Changing a nanobody against a HicB antitoxin

The target is a bacterial HicB family antitoxin from a toxin-antitoxin system.

Target sequence: MSEFRPEISHYTYRVTWSADDQEFVATCAEFPSLSWLATSQIEALQGLQEMLREVIADMAEQELAIHAAEEGMSLNQYVLRKLSAA

Starting nanobody, numbered sequentially along the chain: DVQLQESGGGSVQAGGSLTLSCTASGLGIKYATMGWYRQAPGKERELIATIYYGGRTKYKDSVQGRFIITRDNTGDNTKSTVTLQMNRLKPEDTAVYYCNTVGLLGAGDTWGQGTRVTVSS

The two are predicted to dock like this:
């Protein structure tokens, strides 16, 4: 729980050229099934990072919804409870 | 946990067509790069078609132009449906077909049962 990483800038990234795709491919060790293709190294890395922000937010929302349902609460109720307990 | 269920396999004459379907479920699955793999008798499992989150596709030379991978990520963020349209089938396409994630470390750790495709000459 305290191991959650809020900063994607600390992740381990790789940007490689794909001859098959004729583009750069950005990947990261923390989510090995994710990739982003772009015509430049910088765009590939930035695109992957933007997708990662969505992935992390989406996964956190889904996990909260599951926990809220287990406790018989709406998502909003559960989130407010967790924030007040910090 | 990623859960995978393949369907649509069967027997068909050479030159025929089949459509395979995969339902994948798991947290974040809609963002994952997905692929179809196949394993012919006595051979290693091989990746033959890939679809990236943005919809870009890539194919192994042996299926390029004959197979079409598509993906439907609309709806539930915990589910993804991936389809393989197989046209102009050849006896050498006979195999068990599997879907899975495609990543830096290869395929995901969990496999479905696969769906068998038999192509008669």
């Amino acid at each position: 729980m305290s191991e959650f990483r809020p900063e994607i800038s600390h992740y381990t990234y790789r940007v490689t050229w794909s001859a098959d795709d004729q583009e750069f491919v950005a990947t990261c060790a923390e989510f090995p099934s994710l990739s982003w293709l772009a015509t430049s190294q910088i765009e590939a890395l930035q695109g992957l990072q933007e997708m990662l922000r969505e992935v992390i937010a989406d996964m956190a929302e889904q996990e909260l919804a599951i926990h809220a349902a287990e406790e018989g609460m709406s998502l909003n109720q559960y989130v407010l409870r967790k924030l007040s307990a910090a | 946990d990623v859960q995978l269920q393949e369907s649509g396999g069967g027997s068909v004459q050479a030159g025929g067509s089949l459509t395979l379907s995969c339902t994948a479920s798991g947290l974040g699955i809609k963002y994952a790069t997905m692929g179809w793999y196949r394993q012919a008798p006595g051979k290693e499992r091989e990746l033959i078609a890939t679809i990236y989150y943005g919809g870009r596709t890539k194919y192994k030379d042996s299926v390029q132009g004959r197979f079409i991978i598509t993906r439907d990520n609309t709806g539930d963020n915990t589910k993804s449906t991936v389809t393989l349209q197989m046209n102009r089938l050849k006896p050498e396409d006979t195999a068990v077909y599997y879907c899975n994630t495609v990543g830096l470390l290869g395929a995901g750790d969990t496999w479905g049962q696969g769906t068998r495709v038999t192509v008669s000459s």

All structures and outcomes here are computed rather than measured, with each effect judged by comparing predicted interfaces.

Q: The starting nanobody is our template. What happens if we change T to L at position 33, in CDR1?

A: The change is predicted to weaken binding. In the template, T33 pairs its backbone with that of target S33, while its hydroxyl hydrogen bonds to the same backbone and to target S35. Leucine is larger and has no hydroxyl, so it probably suits this polar spot poorly. The candidate has no reliable pose in which to check that.

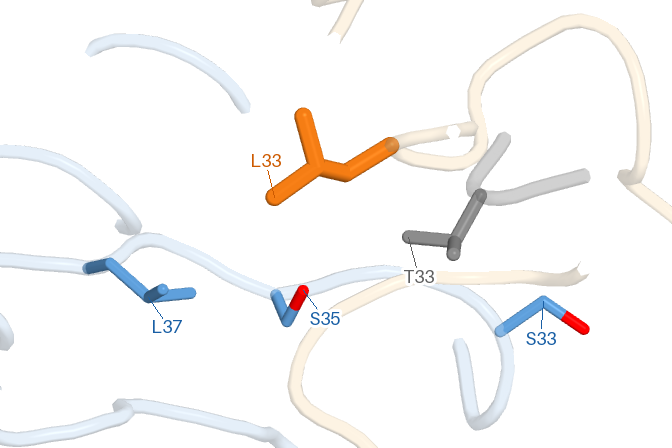
T to L at position 33, with the old side chain gray, the new one orange, and target S33, S35 and L37 blue. Only one of the repeated predictions is pictured each time, with dashes for its possible hydrogen bonds; the text follows the consensus of the predictions, so the two can differ.

Q: What about Y to N at position 31, also in CDR1?

A: Binding is predicted to diminish sharply. The binder's Y31 rests against M51, E54, V55 and D58 on a target helix. The candidate's placement is uncertain, but a short, polar asparagine is unlikely to cover the surface that the ring does.

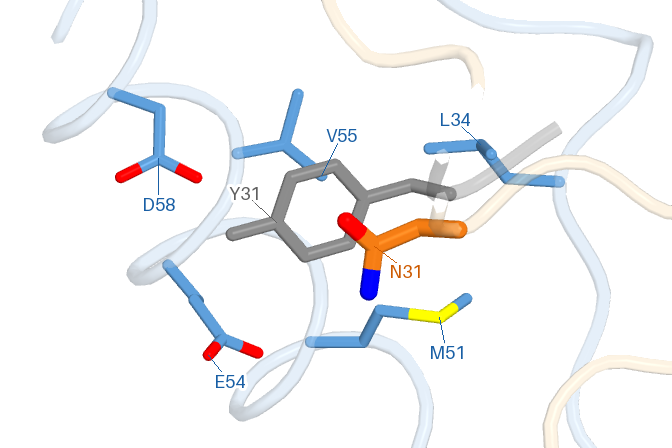
Y to N at position 31, beside target L34, M51, E54, V55 and D58.

Q: Suppose we pair K to F at position 30, in CDR1, with R to K at position 56, in CDR2. What follows?

A: Predicted binding is about the same, and the template stays. The binder's K30 only grazes target D58, and F30 finds no steady partner. Its R56 forms a salt bridge with target E23, whereas K56 leans on target W36. The effects may be small, or they may cancel.

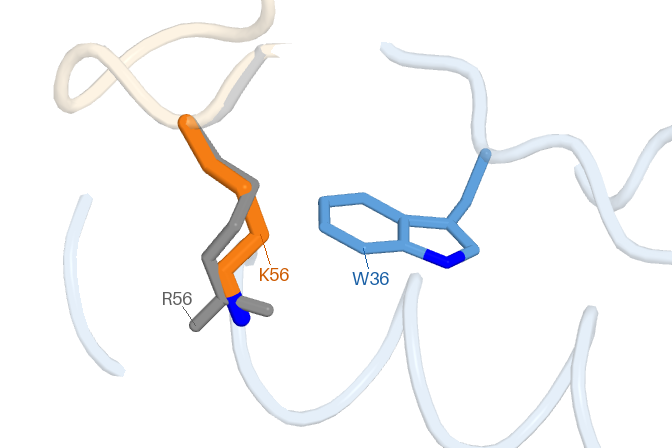
R to K at position 56 near target W36, with the old binder overlaid on the new pose.

Q: How does Y to Q at position 31 fare together with V to L at position 102, in CDR3?

A: This pair is computed to be strongly unfavorable. No dependable pose emerges. The binder gives up the ring that lies on the target helix, while its V102 has only a glancing contact with target S33 to lose. The earlier asparagine result points toward position 31, though either change could contribute.

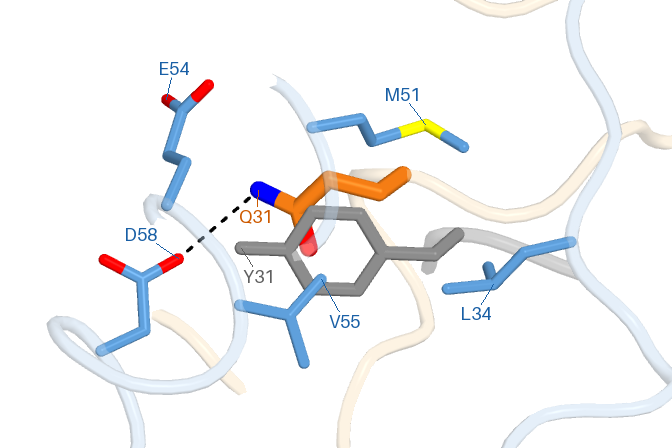
Y to Q at position 31, with target L34, M51, E54, V55 and D58.

Q: Turning to CDR2, what does Y to D at position 52 do?

A: It is predicted to weaken binding. The template's Y52 sits against L37, a hydrophobic residue on a target strand. A small, charged aspartate is presumably a poor partner for that leucine, although the new contacts cannot be read with confidence.

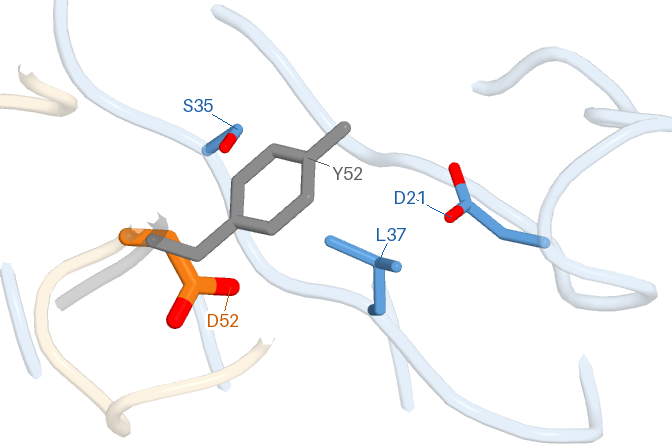
Y to D at position 52, overlaid on the template's pose near target D21, S35 and L37.

Q: And if we change T to D at position 33?

A: The computed effect is unfavorable, and the binder's placement becomes unclear. Threonine can both donate and accept hydrogen bonds at target S33 and S35, whereas a charged aspartate side chain only accepts them. Polarity alone seems insufficient here.

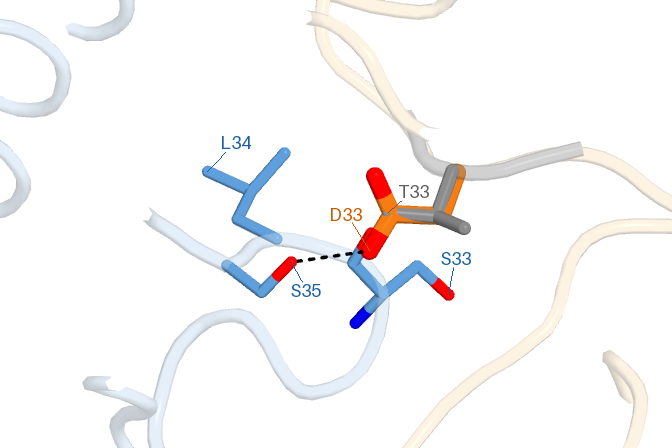
T to D at position 33, next to target S33, L34 and S35.

Q: What would you expect from Y to L at position 52?

A: Leucine is predicted to diminish binding. In principle it could offer target L37 a hydrophobic partner, as the binder's tyrosine does, yet no trustworthy pose results. The reach or flat shape of the ring may matter as well.

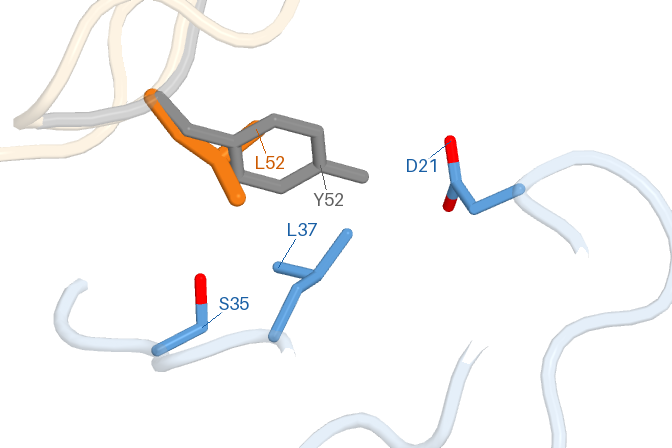
Y to L at position 52, set on the template's pose with target D21, S35 and L37.

Q: In CDR3, what comes of L to G at position 104?

A: Binding is predicted to weaken. The binder's L104 nestles against target P32 and shares a backbone hydrogen bond with it. G104 merely brushes target T16, V25 and T27, and a new contact between binder K58 and target D21 apparently does not compensate. Glycine removes packing surface and may also loosen the loop.

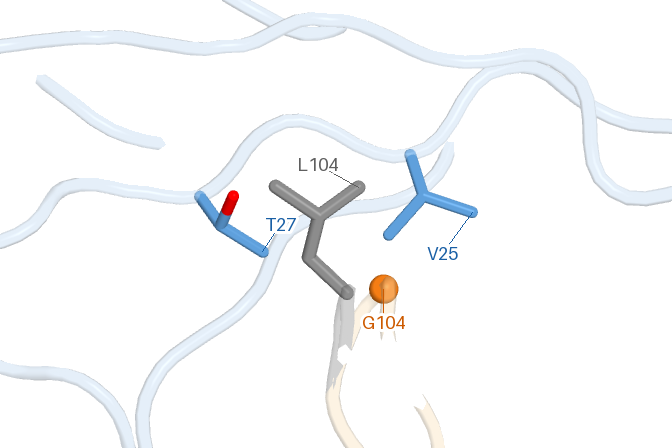
L to G at position 104 near target V25 and T27, with the old binder overlaid on the new pose.

Q: Take T to V at position 33 along with T to D at position 101, in CDR3. Which way does it go?

A: Together they are computed to be unfavorable, leaving the pose unresolved. Valine keeps threonine's shape but lacks the hydroxyl that bonds to target S33 and S35. Aspartate adds a charge where the binder's T101 lightly meets target S33. We cannot separate the two effects.

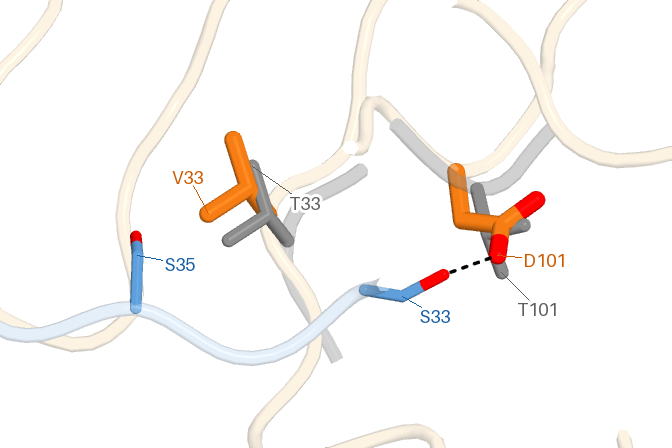
T to V at position 33 and T to D at position 101, with target S33 and S35.

Q: How about Y to N at position 52?

A: This is predicted to weaken binding greatly. Like aspartate and leucine, asparagine removes the ring that meets target L37 and yields no convincing pose, which suggests that the ring matters. The contacts do not explain why asparagine fares worse than those two.

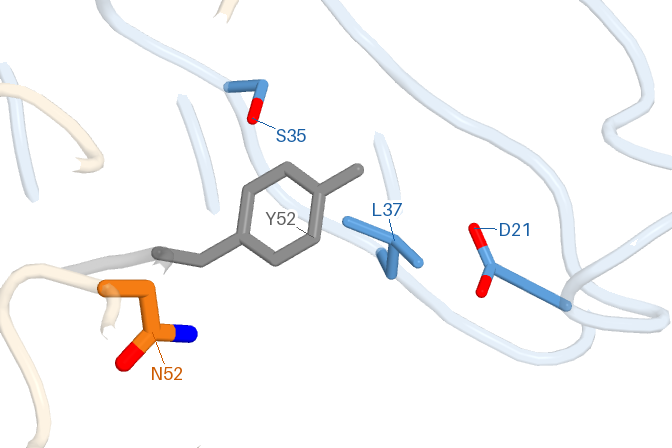
Y to N at position 52, alongside target D21, S35 and L37.

Q: One residue along in CDR2, what is the effect of Y to R at position 53?

A: It is computed to be highly unfavorable. The template's Y53 lies against target W36 and M51, whose aromatic and sulfur-containing side chains make good partners for a ring. Arginine's placement is in doubt, but its charge would probably be costly to bury there.

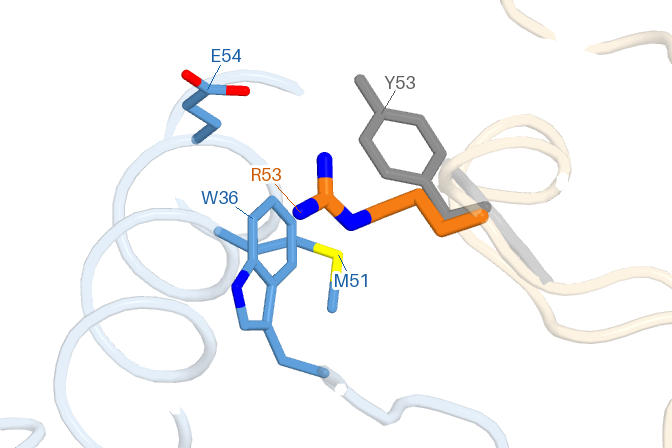
Y to R at position 53, overlaid on the template's pose by target W36, M51 and E54.

Q: What if the only change is V to S at position 102?

A: Serine is predicted to diminish binding, with no clear pose. The binder's V102 hardly reaches target S33, so its contacts offer little explanation. Valine may help to shape CDR3.

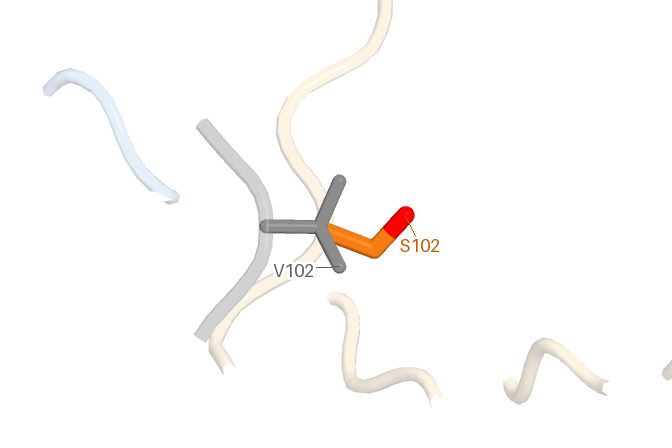
V to S at position 102, with no target residue near enough to draw.

Q: Further along CDR3, how does G to D at position 108 turn out?

A: Binding is predicted to weaken, and the docking becomes uncertain. The binder's G108 has no lasting contact with the target, so any cause is probably indirect. The loop may need glycine's backbone freedom, or it may tolerate the charge poorly.

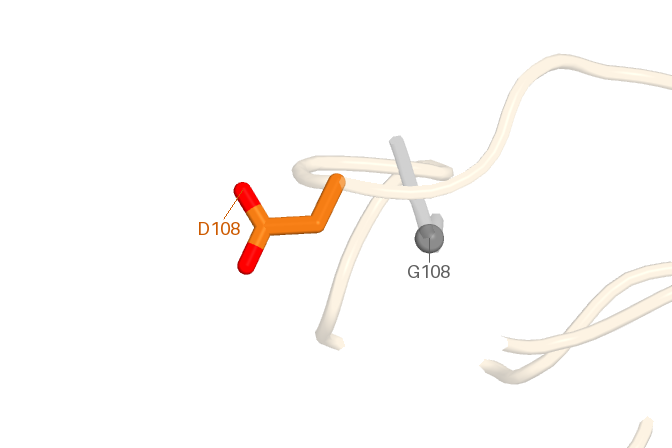
G to D at position 108 on the template's pose, with no target residue in drawing range.

Q: Consider G to F at position 28, in CDR1, with Y to W at position 53. What is the result?

A: The pair is predicted to strengthen binding, and this candidate becomes the template. The binder's G28 scarcely meets target M59, whereas F28 packs against it. The pose shifts, and W53 lies along target M51, E54, V55 and D58, in place of tyrosine's contacts with W36 and M51. Binder T33 also gains packing on target S35, as does binder V102 on target L37. Larger rings plausibly cover the helix better, but neither change can be credited alone.

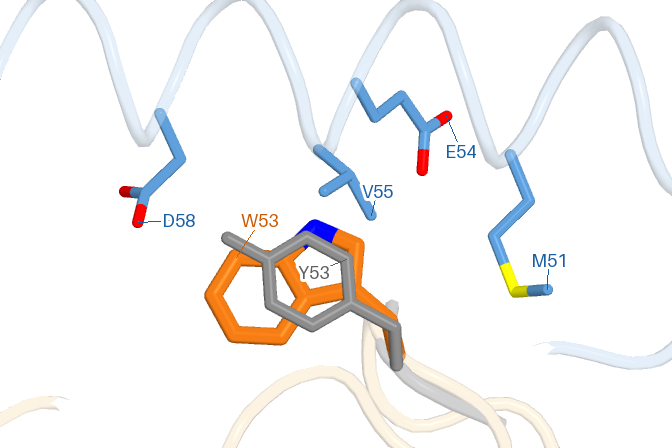
Y to W at position 53 by target M51, E54, V55 and D58, with the old binder overlaid on the new pose.

Q: On this template, what does Y to E at position 52 bring?

A: It is computed to be unfavorable. The binder's Y52 now rests on target W36 and M51 and hydrogen bonds to the backbone of target L37, while glutamate only skims W36. The pose moves, and binder T33 loses its backbone pairing with target S33 and its hold on S35, although binder L104 gains contact with S33. Tyrosine seems to anchor this arrangement too.

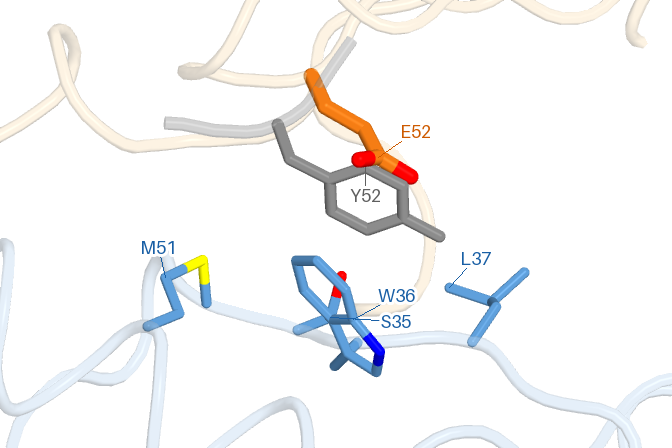
Y to E at position 52, among target S35, W36, L37 and M51.

Q: Where does T to I at position 33 leave us?

A: Binding is predicted to diminish. Isoleucine keeps the packing against target S35 but loses the hydrogen bonds to the backbones of target S33 and S35. Binder Y52 also parts from target M51, and new contacts from binder L27 and L104 to target S33 do not make up the difference. Every replacement at position 33 lacks the hydroxyl, which suggests that this group matters.

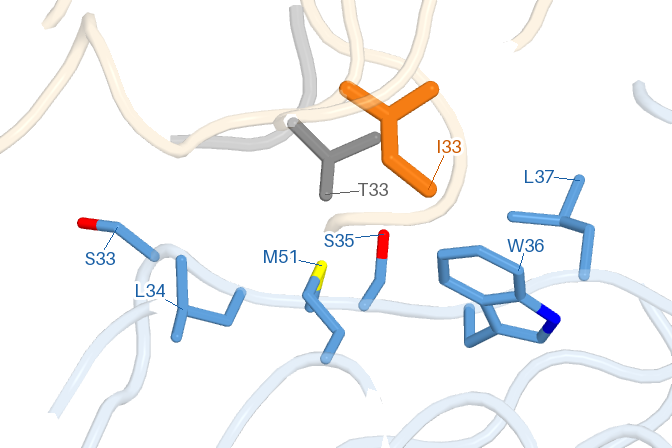
T to I at position 33, facing target S33 through L37 and M51.

Q: Next door in CDR1, what happens with A to G at position 32?

A: Glycine is predicted to boost binding, and it joins the template. The binder's A32 presses on target S33, whereas G32 only brushes S33 and L34. Meanwhile, binder F28 gains contact with target F31. Removing the methyl group may let the loop settle more comfortably, even as this position touches less.

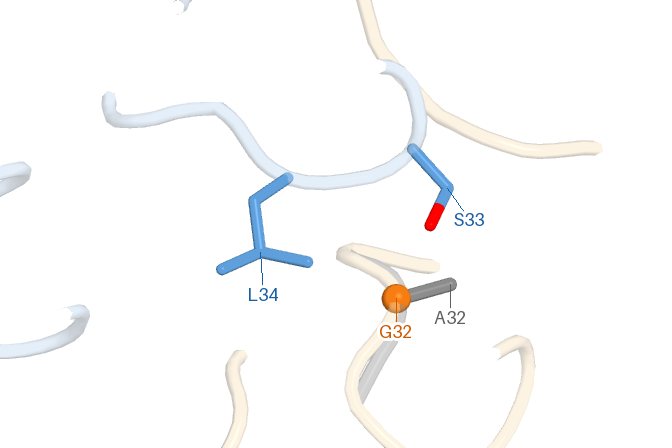
A to G at position 32, beside target S33 and L34.

Q: What do you make of F to D at position 28?

A: The change is computed to be favorable and is carried into the template. The binder's F28 contacts target F31 and M59, while D28 keeps only F31. Binder K58 also loses a hydrogen bond to the backbone of target L37. These contacts do not account for the gain, but a ring appears unnecessary here.

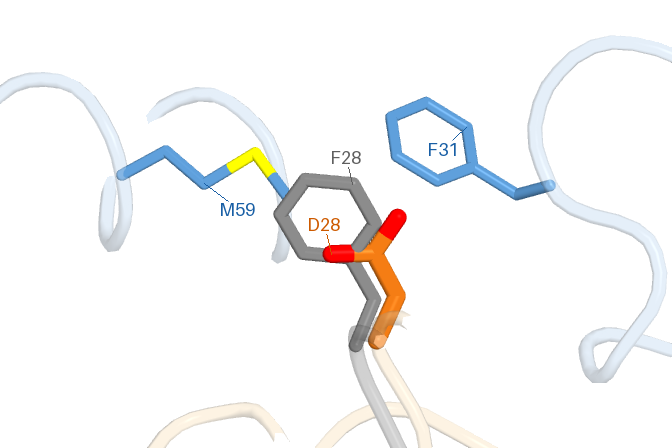
F to D at position 28, with target F31 and M59.

Q: How does K to N at position 30 play out?

A: It is predicted to weaken binding substantially, so the template keeps K30. That lysine now forms a salt bridge with target D58, whereas the shorter, neutral asparagine has no stable partner. Binder D28, N77 and L104 also lose their respective contacts with target F31, Q62 and V25. The earlier candidate carrying F30 may escape this cost because its template has no such bridge to lose.

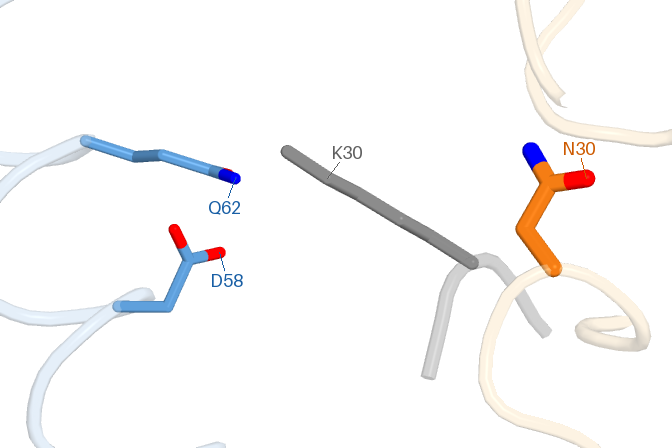
K to N at position 30, near target D58 and Q62.

The best design overall carries G to D at position 28, A to G at position 32 and Y to W at position 53. It is predicted to bind far better than the starting nanobody, and its interface is modelled with confidence.

Final sequence: DVQLQESGGGSVQAGGSLTLSCTASGLDIKYGTMGWYRQAPGKERELIATIYWGGRTKYKDSVQGRFIITRDNTGDNTKSTVTLQMNRLKPEDTAVYYCNTVGLLGAGDTWGQGTRVTVSS

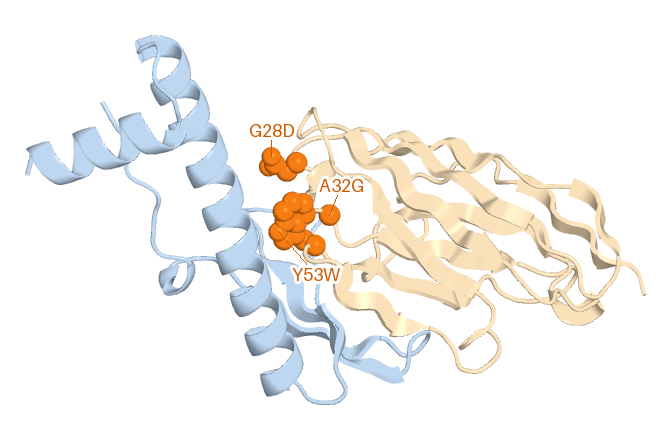
The whole final complex, with the target pale blue, the binder pale orange and the side chains that differ from the start as orange spheres.

Along the target helix from M51 to Q62, the predictions favor broad aromatic side chains with a positive charge beside them. Binder W53 covers target M51, E54, V55 and D58. Binder Y31 lies on target V55, D58 and M59 and hydrogen bonds to D58 and Q62, while binder K30 supplies the salt bridge to D58.

Along target S33 to L37, they favor hydrogen bonding combined with close packing. That means a small, hydroxyl-bearing threonine at binder position 33, tyrosine at 52 and valine at 102. Nearby, the binder's hydrophobic L104 covers target T16 and V25, and its K58 pairs with target E23. In CDR1, glycine is preferred to alanine at 32 and aspartate to phenylalanine at 28, for less certain reasons.

The predictions argue against giving up the binder's rings at 31, 52 and 53, its hydroxyl at 33, or its lysine at 30 once the salt bridge has formed. They also disfavor trimming the hydrophobic side chains at 102 and 104, or placing aspartate at 108, even though that position has no steady contact with the target.